The target is the tail assembly chaperone from unclassified Caudoviricetes.

Target sequence: MAGFDAGTAVEPMDWDFTTVPGGKGKGTVPEPSTDEMKAFQREFAQIMRDGQKLEVDDDAAMKMTDAEFKKFQGEADKIGERLDVAISKLCKDSPSQEEVATLPFRVKTAFSKWLMEQFSPEGEASGTKK

Starting minibinder sequence: MTVEELEEEVNDLLEKAPTTIQRYVFVQIMFFYYLNGGLGEEELRRKKKKFLEFQIRFLRIMLKRSN

Co-folded model of the target and the binder:
Amino acid sequence: MAGFDAGTAVEPMDWDFTTVPGGKGKGTVPEPSTDEMKAFQREFAQIMRDGQKLEVDDDAAMKMTDAEFKKFQGEADKIGERLDVAISKLCKDSPSQEEVATLPFRVKTAFSKWLMEQFSPEGEASGTKK
Amino acid sequence: MTVEELEEEVNDLLEKAPTTIQRYVFVQIMFFYYLNGGLGEEELRRKKKKFLEFQIRFLRIMLKRSN
Repeated sequence: MAGFDAGTAVEPMDWDFTTVPGGKGKGTVPEPSTDEMKAFQREFAQIMRDGQKLEVDDDAAMKMTDAEFKKFQGEADKIGERLDVAISKLCKDSPSQEEVATLPFRVKTAFSKWLMEQFSPEGEASGTKK
Repeated sequence: MTVEELEEEVNDLLEKAPTTIQRYVFVQIMFFYYLNGGLGEEELRRKKKKFLEFQIRFLRIMLKRSN
């Protein structure tokens, strides 16, 4: 640590994707600054609002025309990619978007949930802490 | 079914699903925790069970449309 050491006893957030089939890479998520956390929280909230607008119930899912389904797929792709980009940006590319994208879905979900719990106790938006 | 059994079923269905459906369900999972992150563990489990049951029904419908 050169110069001013403002580091507190914040433990490194290590990740190791080599422990699961199809996963690759390992590293540490750098702690984001306050401004980086705020930027992520704003983007995450917007993504969640857009995702809520895309939600369909059973009736809507069964009655969806082929044209509506294709539109739904396009919108789902956009929202999903936005979320992937936002997560990787918060991590400063460690892991990269590609490293996350190659994980089995269950592991990707668990990593993303864990990450938000570490950096944004209110990452569940303006909700409450545990 | 337990929450754990429902989670496994969702994961099994998602592995068969096209990427677009996986992305949608991923966002819905994150939205679920966004809304419910402040709940106690017992209430969270009850809501999670209902959420997962809904996702399974959705996935089965969408898998029939996605060849």

None of these binders has been made or tested, so all structures and effects on binding are predictions.

Q: What does Phe26Ile, in the binder's second helix, do?

A: It is predicted to weaken binding relative to the baseline, the best design so far, which here is the starting sequence. Phe26 lies against target Leu83, Ile87, Phe105, Lys108, Thr109 and Ser112, whereas isoleucine reaches only Phe105 and Lys108. Binder Glu8 also loses its salt bridge to target Arg106. A short, branched side chain probably cannot cover this patch as a flat ring does, and Phe26 stays.

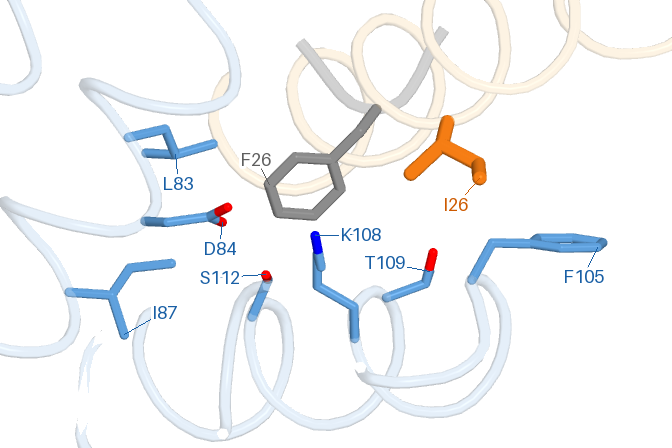
Phe26Ile, with the old side chain in gray, the new one in orange and target residues, including Leu83, Phe105 and Lys108, in blue. Throughout, dashed lines are the polar contacts of just the one model drawn; some don't hold up in repeat predictions, and the text doesn't count them.

Q: How does Arg23Lys + Phe58Met, spanning the second and third helices, fare?

A: This candidate comes out behind in the prediction and is set aside. Lysine keeps the salt bridge to target Asp77 and adds one to Glu81, but gives up arginine's contact with Gly80. Methionine touches target Ala61 instead of Phe72, removing a pairing of aromatic rings. Either substitution could be responsible.

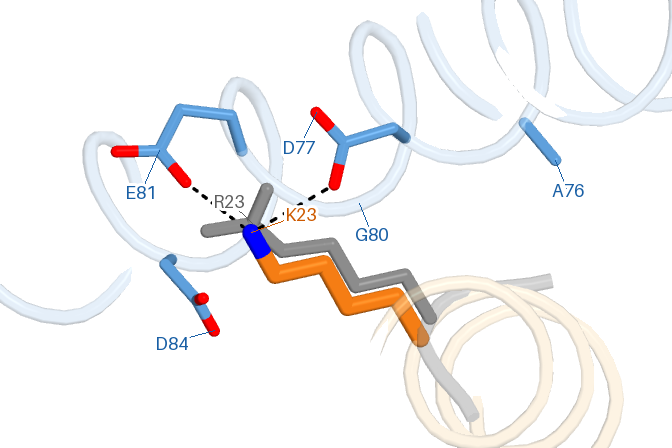
Arg23Lys beside target Asp77, Gly80 and Glu81.

Q: What follows from Tyr33Asp in the second helix?

A: Predicted binding is much weaker, and the baseline stands. Tyr33 rests against target Lys113, while the aspartate variant cannot be placed reliably on the target. An acid might seem a natural partner for lysine, but the result suggests that this spot needs a broad ring against the lysine's hydrocarbon stem.

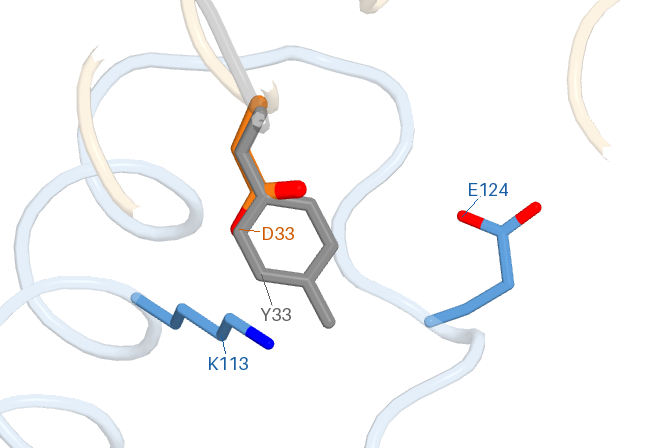
Tyr33Asp with target Lys113 and Glu124.

Q: Where does Tyr24Leu + Ile61Leu, in the second and third helices, rank?

A: It falls far behind in the prediction and is dropped. In the baseline, Tyr24 sits among target Leu54, Glu55 and Phe72 and hydrogen-bonds to the backbone of Val56, while Ile61 meets target Ala61 and Met62. The candidate has no dependable bound arrangement, so its contacts are unknown. Losing the ring is a plausible cause, though the reshaped side chain at position 61 may contribute.

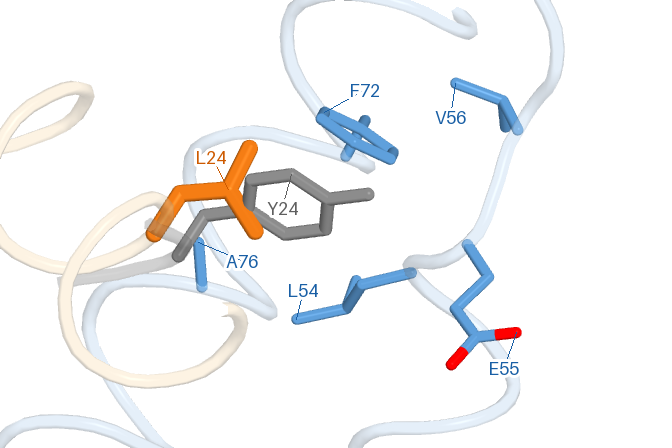
Tyr24Leu near target Leu54, Glu55, Val56 and Phe72.

Q: What is the effect of Arg65Thr, near the end of the third helix?

A: It is predicted to weaken binding greatly, so Arg65 stays. The arginine hydrogen-bonds to the backbone of target Met64 and Thr65, leans on Met64 and Phe69, and forms a salt bridge with Asp66. With threonine, the binder's placement becomes uncertain. A short, neutral side chain presumably lacks both the reach and the charge for this job.

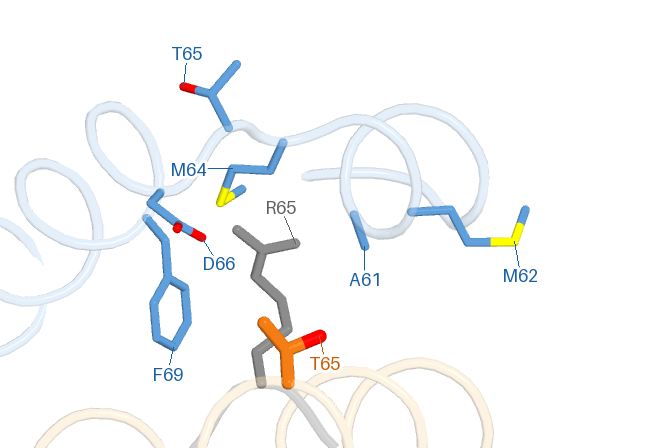
Arg65Thr, with the variant laid onto the earlier design's pose, beside target Met64, Thr65, Asp66 and Phe69.

Q: How does Arg23Leu, in the second helix, compare with the baseline?

A: The prediction puts it far behind, and it is not kept. Arg23 lies along target Asp77 and Gly80 and pairs its charge with Asp77. Leucine cannot make that salt bridge, and no trustworthy complex emerges for it. This acidic stretch of target helix appears to call for a positive partner.

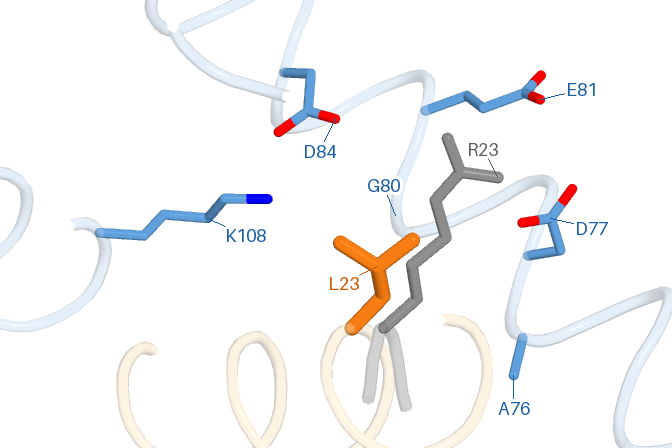
Arg23Leu with target Asp77, Gly80, Glu81 and Asp84.

Q: What happens with Thr20Ser, early in the second helix?

A: It comes out far ahead in the prediction and becomes the baseline. Threonine touches target Gln73 and Asp77, whereas serine stays against Gln73 and forms a hydrogen bond with it. The two side chains differ only by a methyl group, so removing that branch may let the binder settle more comfortably against the target helix. This comparison alone cannot separate the smaller size from the hydrogen bond.

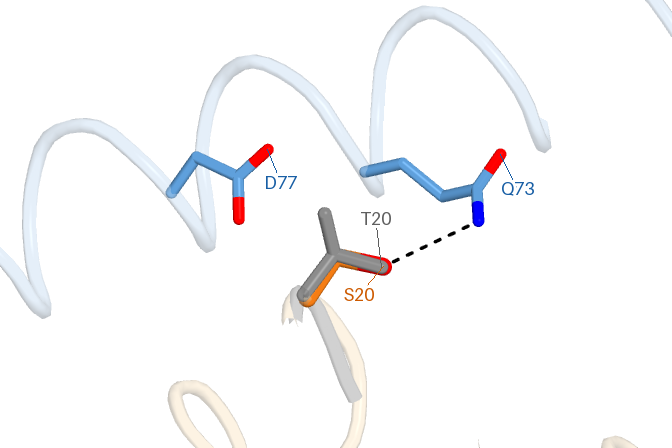
Thr20Ser next to target Gln73 and Asp77.

Q: What does Asn11Gln, in the first helix, do?

A: Predicted binding is about the same, and the baseline keeps Asn11. Asparagine contacts target Arg106, while the slightly longer glutamine contacts neighboring Phe105. Either amide seems to be accommodated here.

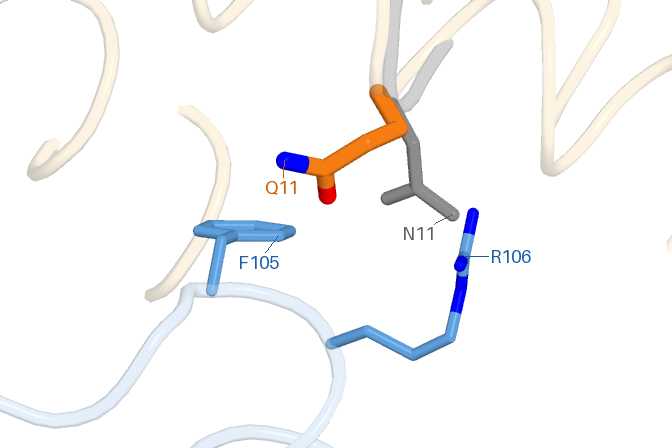
Asn11Gln alongside target Phe105 and Arg106.

Q: How does Tyr24Trp, in the second helix, fare?

A: It comes out roughly level in the prediction, so Tyr24 remains. Tryptophan retains the contacts with target Leu54, Glu55 and Phe72 and extends to Gly51 and Ala76, but lacks the hydrogen bond to the Val56 backbone. Nearby, binder Gln28 switches its hydrogen bond from target Gly51 to Glu55. Gains and losses may cancel, and the tyrosine hydroxyl looks dispensable when a large ring fills the site.

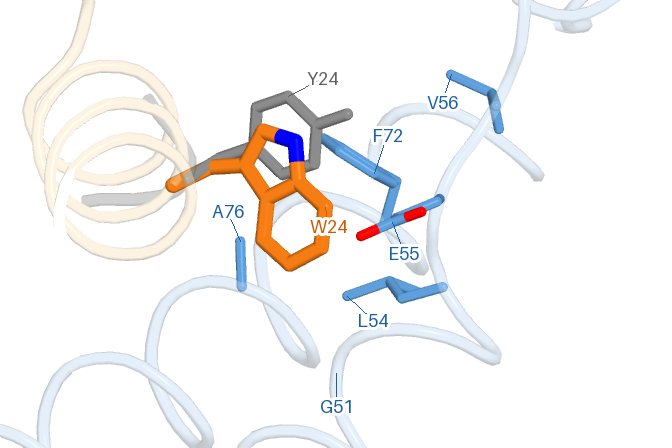
Tyr24Trp among target Gly51, Leu54, Glu55, Phe72 and Ala76.

Q: What comes of Leu14Ala + Phe26His, in the first and second helices?

A: The pair is predicted to strengthen binding, and both substitutions enter the baseline. Alanine still touches target Phe105, as leucine does. Histidine gives up target Ile87 and Phe105, but keeps a flat ring against Leu83, Lys108, Thr109 and Ser112 and adds a hydrogen bond to Ser112.

Along the first helix, binder Val10 now meets target Phe105, and binder Asp12 and Glu15 form salt bridges with target Arg106. The smaller alanine may let that helix move closer, and histidine may suit its partly polar surroundings, but neither can be credited alone.

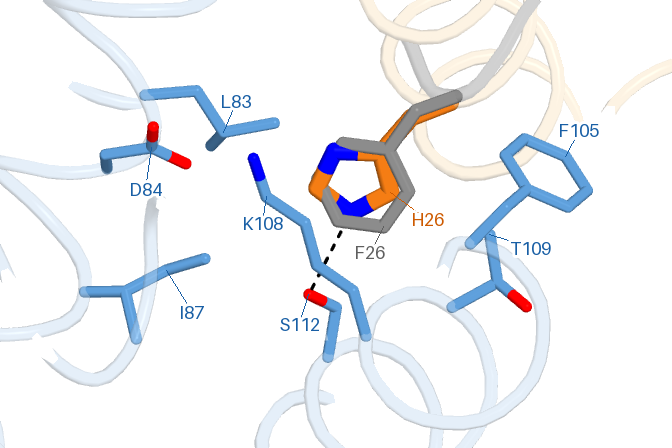
Phe26His with target Leu83, Lys108, Thr109 and Ser112.

Q: Where does Phe31Val, in the second helix, rank?

A: It comes out ahead in the prediction and is carried forward. Valine preserves phenylalanine's contacts with target Met48 and Gln52 and adds Gly51. Binder Gln28 also gains contact with target Glu55, and binder Tyr33 with target Met116. The ring may be bulkier than this spot needs, with a smaller aliphatic group letting the surrounding residues fit better.

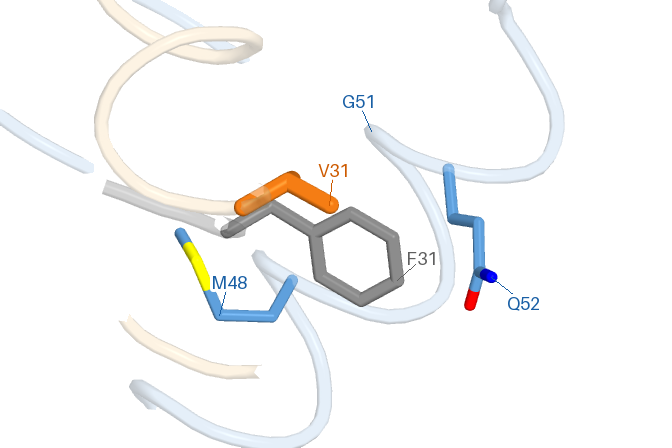
Phe31Val facing target Met48, Gly51 and Gln52.

Q: What about Val31Leu at the same position?

A: The prediction shows no clear change, and valine stays. Leucine touches target Met48 and Gln52 but not Gly51, just as phenylalanine does. Since leucine nonetheless matches valine, the advantage over phenylalanine probably lies in shedding the ring more than in reaching Gly51.

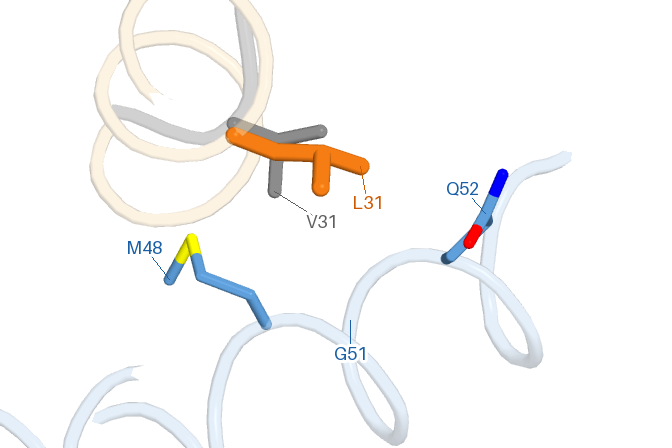
Val31Leu with target Met48, Gly51 and Gln52.

Q: What is the effect of Ser20Ala in the second helix?

A: Binding is predicted to hold about steady, and Ser20 is retained. Alanine remains against target Gln73 but cannot make serine's hydrogen bond. That bond therefore seems to matter little. What serine and alanine share, and threonine lacks, is a small, unbranched shape, which is the likelier source of the large gain from Thr20Ser.

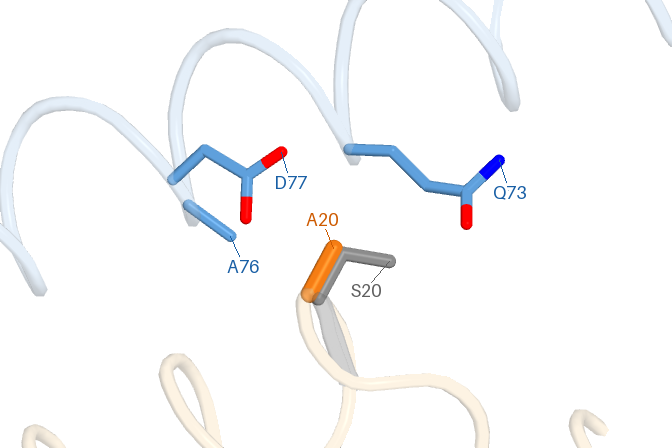
Ser20Ala near target Gln73, Ala76 and Asp77.

Q: How does Asn11Tyr, in the first helix, compare with the baseline?

A: This candidate lands far behind in the prediction and is discarded. Asn11 rests on target Arg106, but tyrosine finds no consistent partner, and the binder sits differently on the target. Given that glutamine is tolerated, the large, rigid ring may not fit the original arrangement, although the contacts do not establish why.

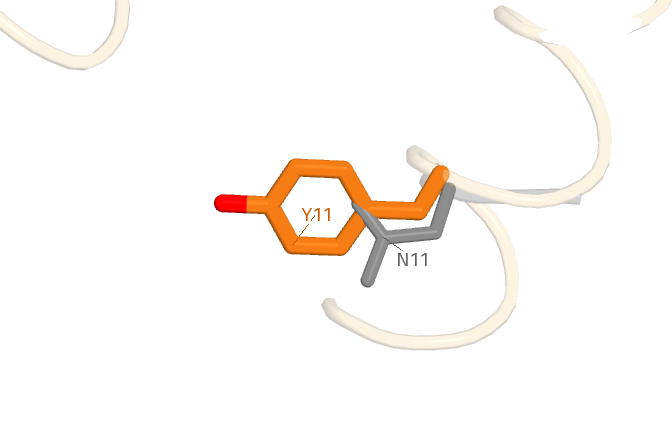
Asn11Tyr, with the old binder laid onto the new pose and no target residue close enough to be drawn.

Q: What happens with Asp12Asn + Ile21Val, in the first and second helices?

A: The candidate is about even with the baseline in the prediction, and neither substitution is adopted. Asparagine replaces the salt bridge to target Arg106 with a hydrogen bond. Valine keeps isoleucine's contact with target Phe69 but no longer reaches Phe72, while binder Phe54 gains contact with target Asp58. These conservative changes may preserve enough of each interaction to make little difference.

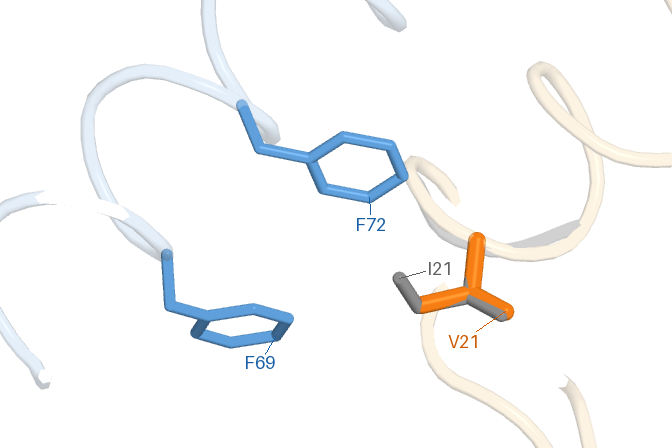
Ile21Val beside target Phe69 and Phe72.

Q: What does Thr19Val, early in the second helix, do?

A: Predicted binding is essentially unchanged, so Thr19 stays. Threonine only grazes target Asp77, and valine makes no lasting contact with the target. Exchanging a hydroxyl for a methyl probably matters little at the fringe of the interface.

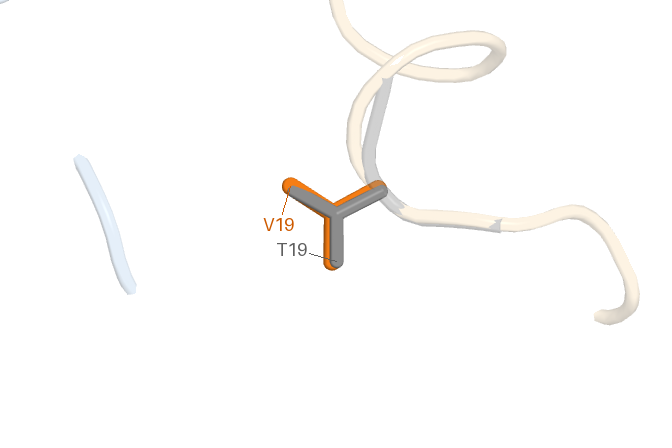
Thr19Val, with no target residue near enough to be shown.

Q: How does Asp12Trp, in the first helix, fare?

A: It roughly ties with the baseline in the prediction and is not taken up. The salt bridge to target Arg106 disappears, and tryptophan merely brushes that residue. Together with the asparagine variant, this suggests that the charge at position 12 is optional, perhaps because binder Glu8 and Glu15 can also pair with Arg106.

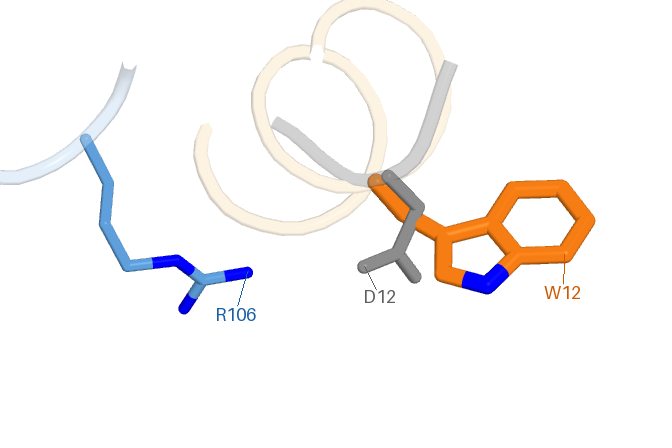
Asp12Trp next to target Arg106.

Q: What follows from Leu35Gln, late in the second helix?

A: The prediction puts it neither clearly ahead nor behind, leaving Leu35 in place. Leucine makes only glancing contact with target Gln52, whereas glutamine hydrogen-bonds to it. The new bond may simply replace ones that both amides would otherwise make with water.

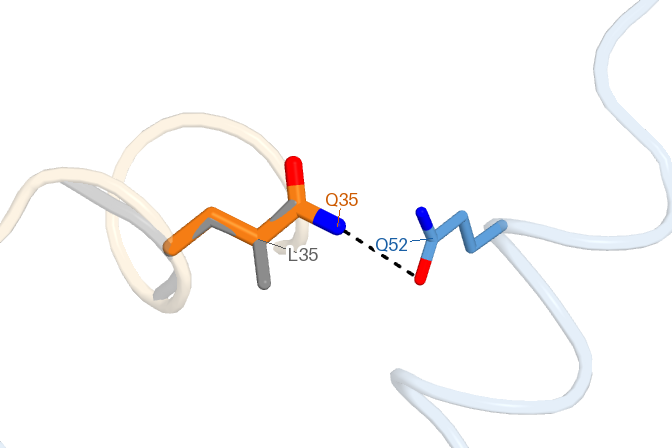
Leu35Gln with target Gln52.

Q: Where does Tyr24Ile + Met62Ile, in the second and third helices, rank?

A: It comes out far behind in the prediction, and the baseline holds. Ile24 contacts target Phe72, Gln73 and Ala76, abandoning tyrosine's contacts with Leu54 and Glu55 and its hydrogen bond to Val56. Ile62 keeps target Phe69 but loses Ala61. Binder Ile21, Arg23 and His26 also lose close contact with target Phe72, Gly80 and Ser112, respectively. The result fits a need for a ring at position 24, although both aliphatic replacements there come with a second substitution.

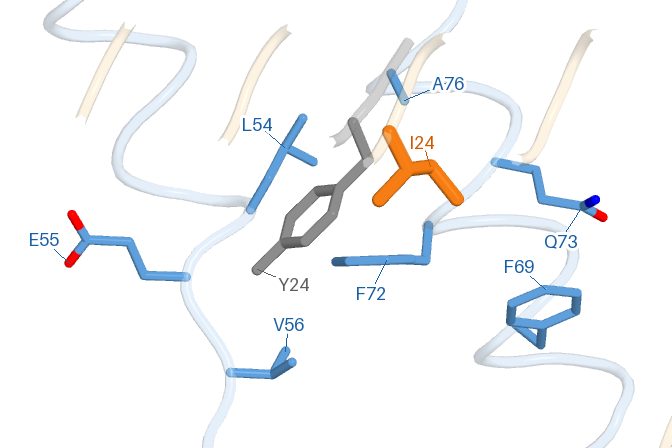
Tyr24Ile amid target Leu54, Glu55, Val56, Phe72, Gln73 and Ala76.

Q: Which candidate ranks best overall?

A: The design carrying Leu14Ala + Thr20Ser + Phe26His + Phe31Val comes out far ahead of the start in the prediction, and its interface is modelled with confidence.

Its sequence is: MTVEELEEEVNDLAEKAPTSIQRYVHVQIMVFYYLNGGLGEEELRRKKKKFLEFQIRFLRIMLKRSN

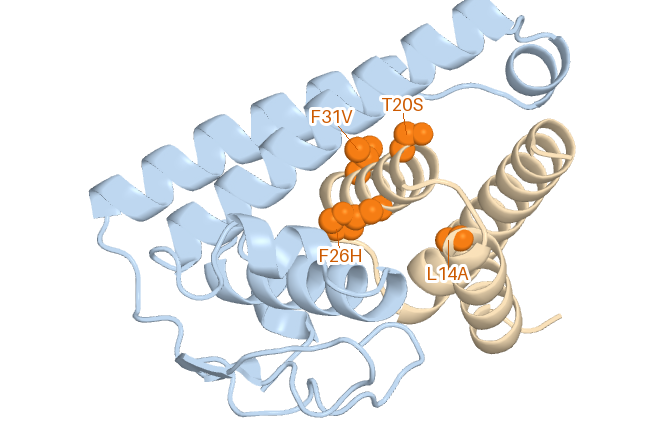
The whole final complex, with the target in pale blue, the binder in pale orange and the side chains that differ from the start as orange spheres.

Q: What does this target want from a binder?

A: The predictions favor an interface built on the binder's second helix and supported by the other two. Arginine suits binder positions 23 and 65, the first facing target Asp77 and Glu81, the second engaging target Asp66, Phe69 and the Met64 backbone. Rings are favored at position 24 (tyrosine or tryptophan, against target Leu54 and Phe72), position 26 (against target Leu83, Lys108 and Ser112) and position 33 (tyrosine, against target Lys113 and Met116). At 26, histidine does best, though it is seen only together with alanine at 14.

Elsewhere, the predictions favor modest size: serine or alanine at binder position 20, valine or leucine at 31, and asparagine or glutamine at 11. Positions 12, 19 and 35 tolerate the replacements tried, and an added hydrogen bond or salt bridge does not by itself promise stronger predicted binding.

The changes to avoid, as far as the predictions go, are leucine at 23, threonine at 65, aspartate at 33, isoleucine at 26 and probably aliphatic side chains at 24. Extra bulk is also disfavored in the form of tyrosine at 11, threonine at 20 and phenylalanine at 31.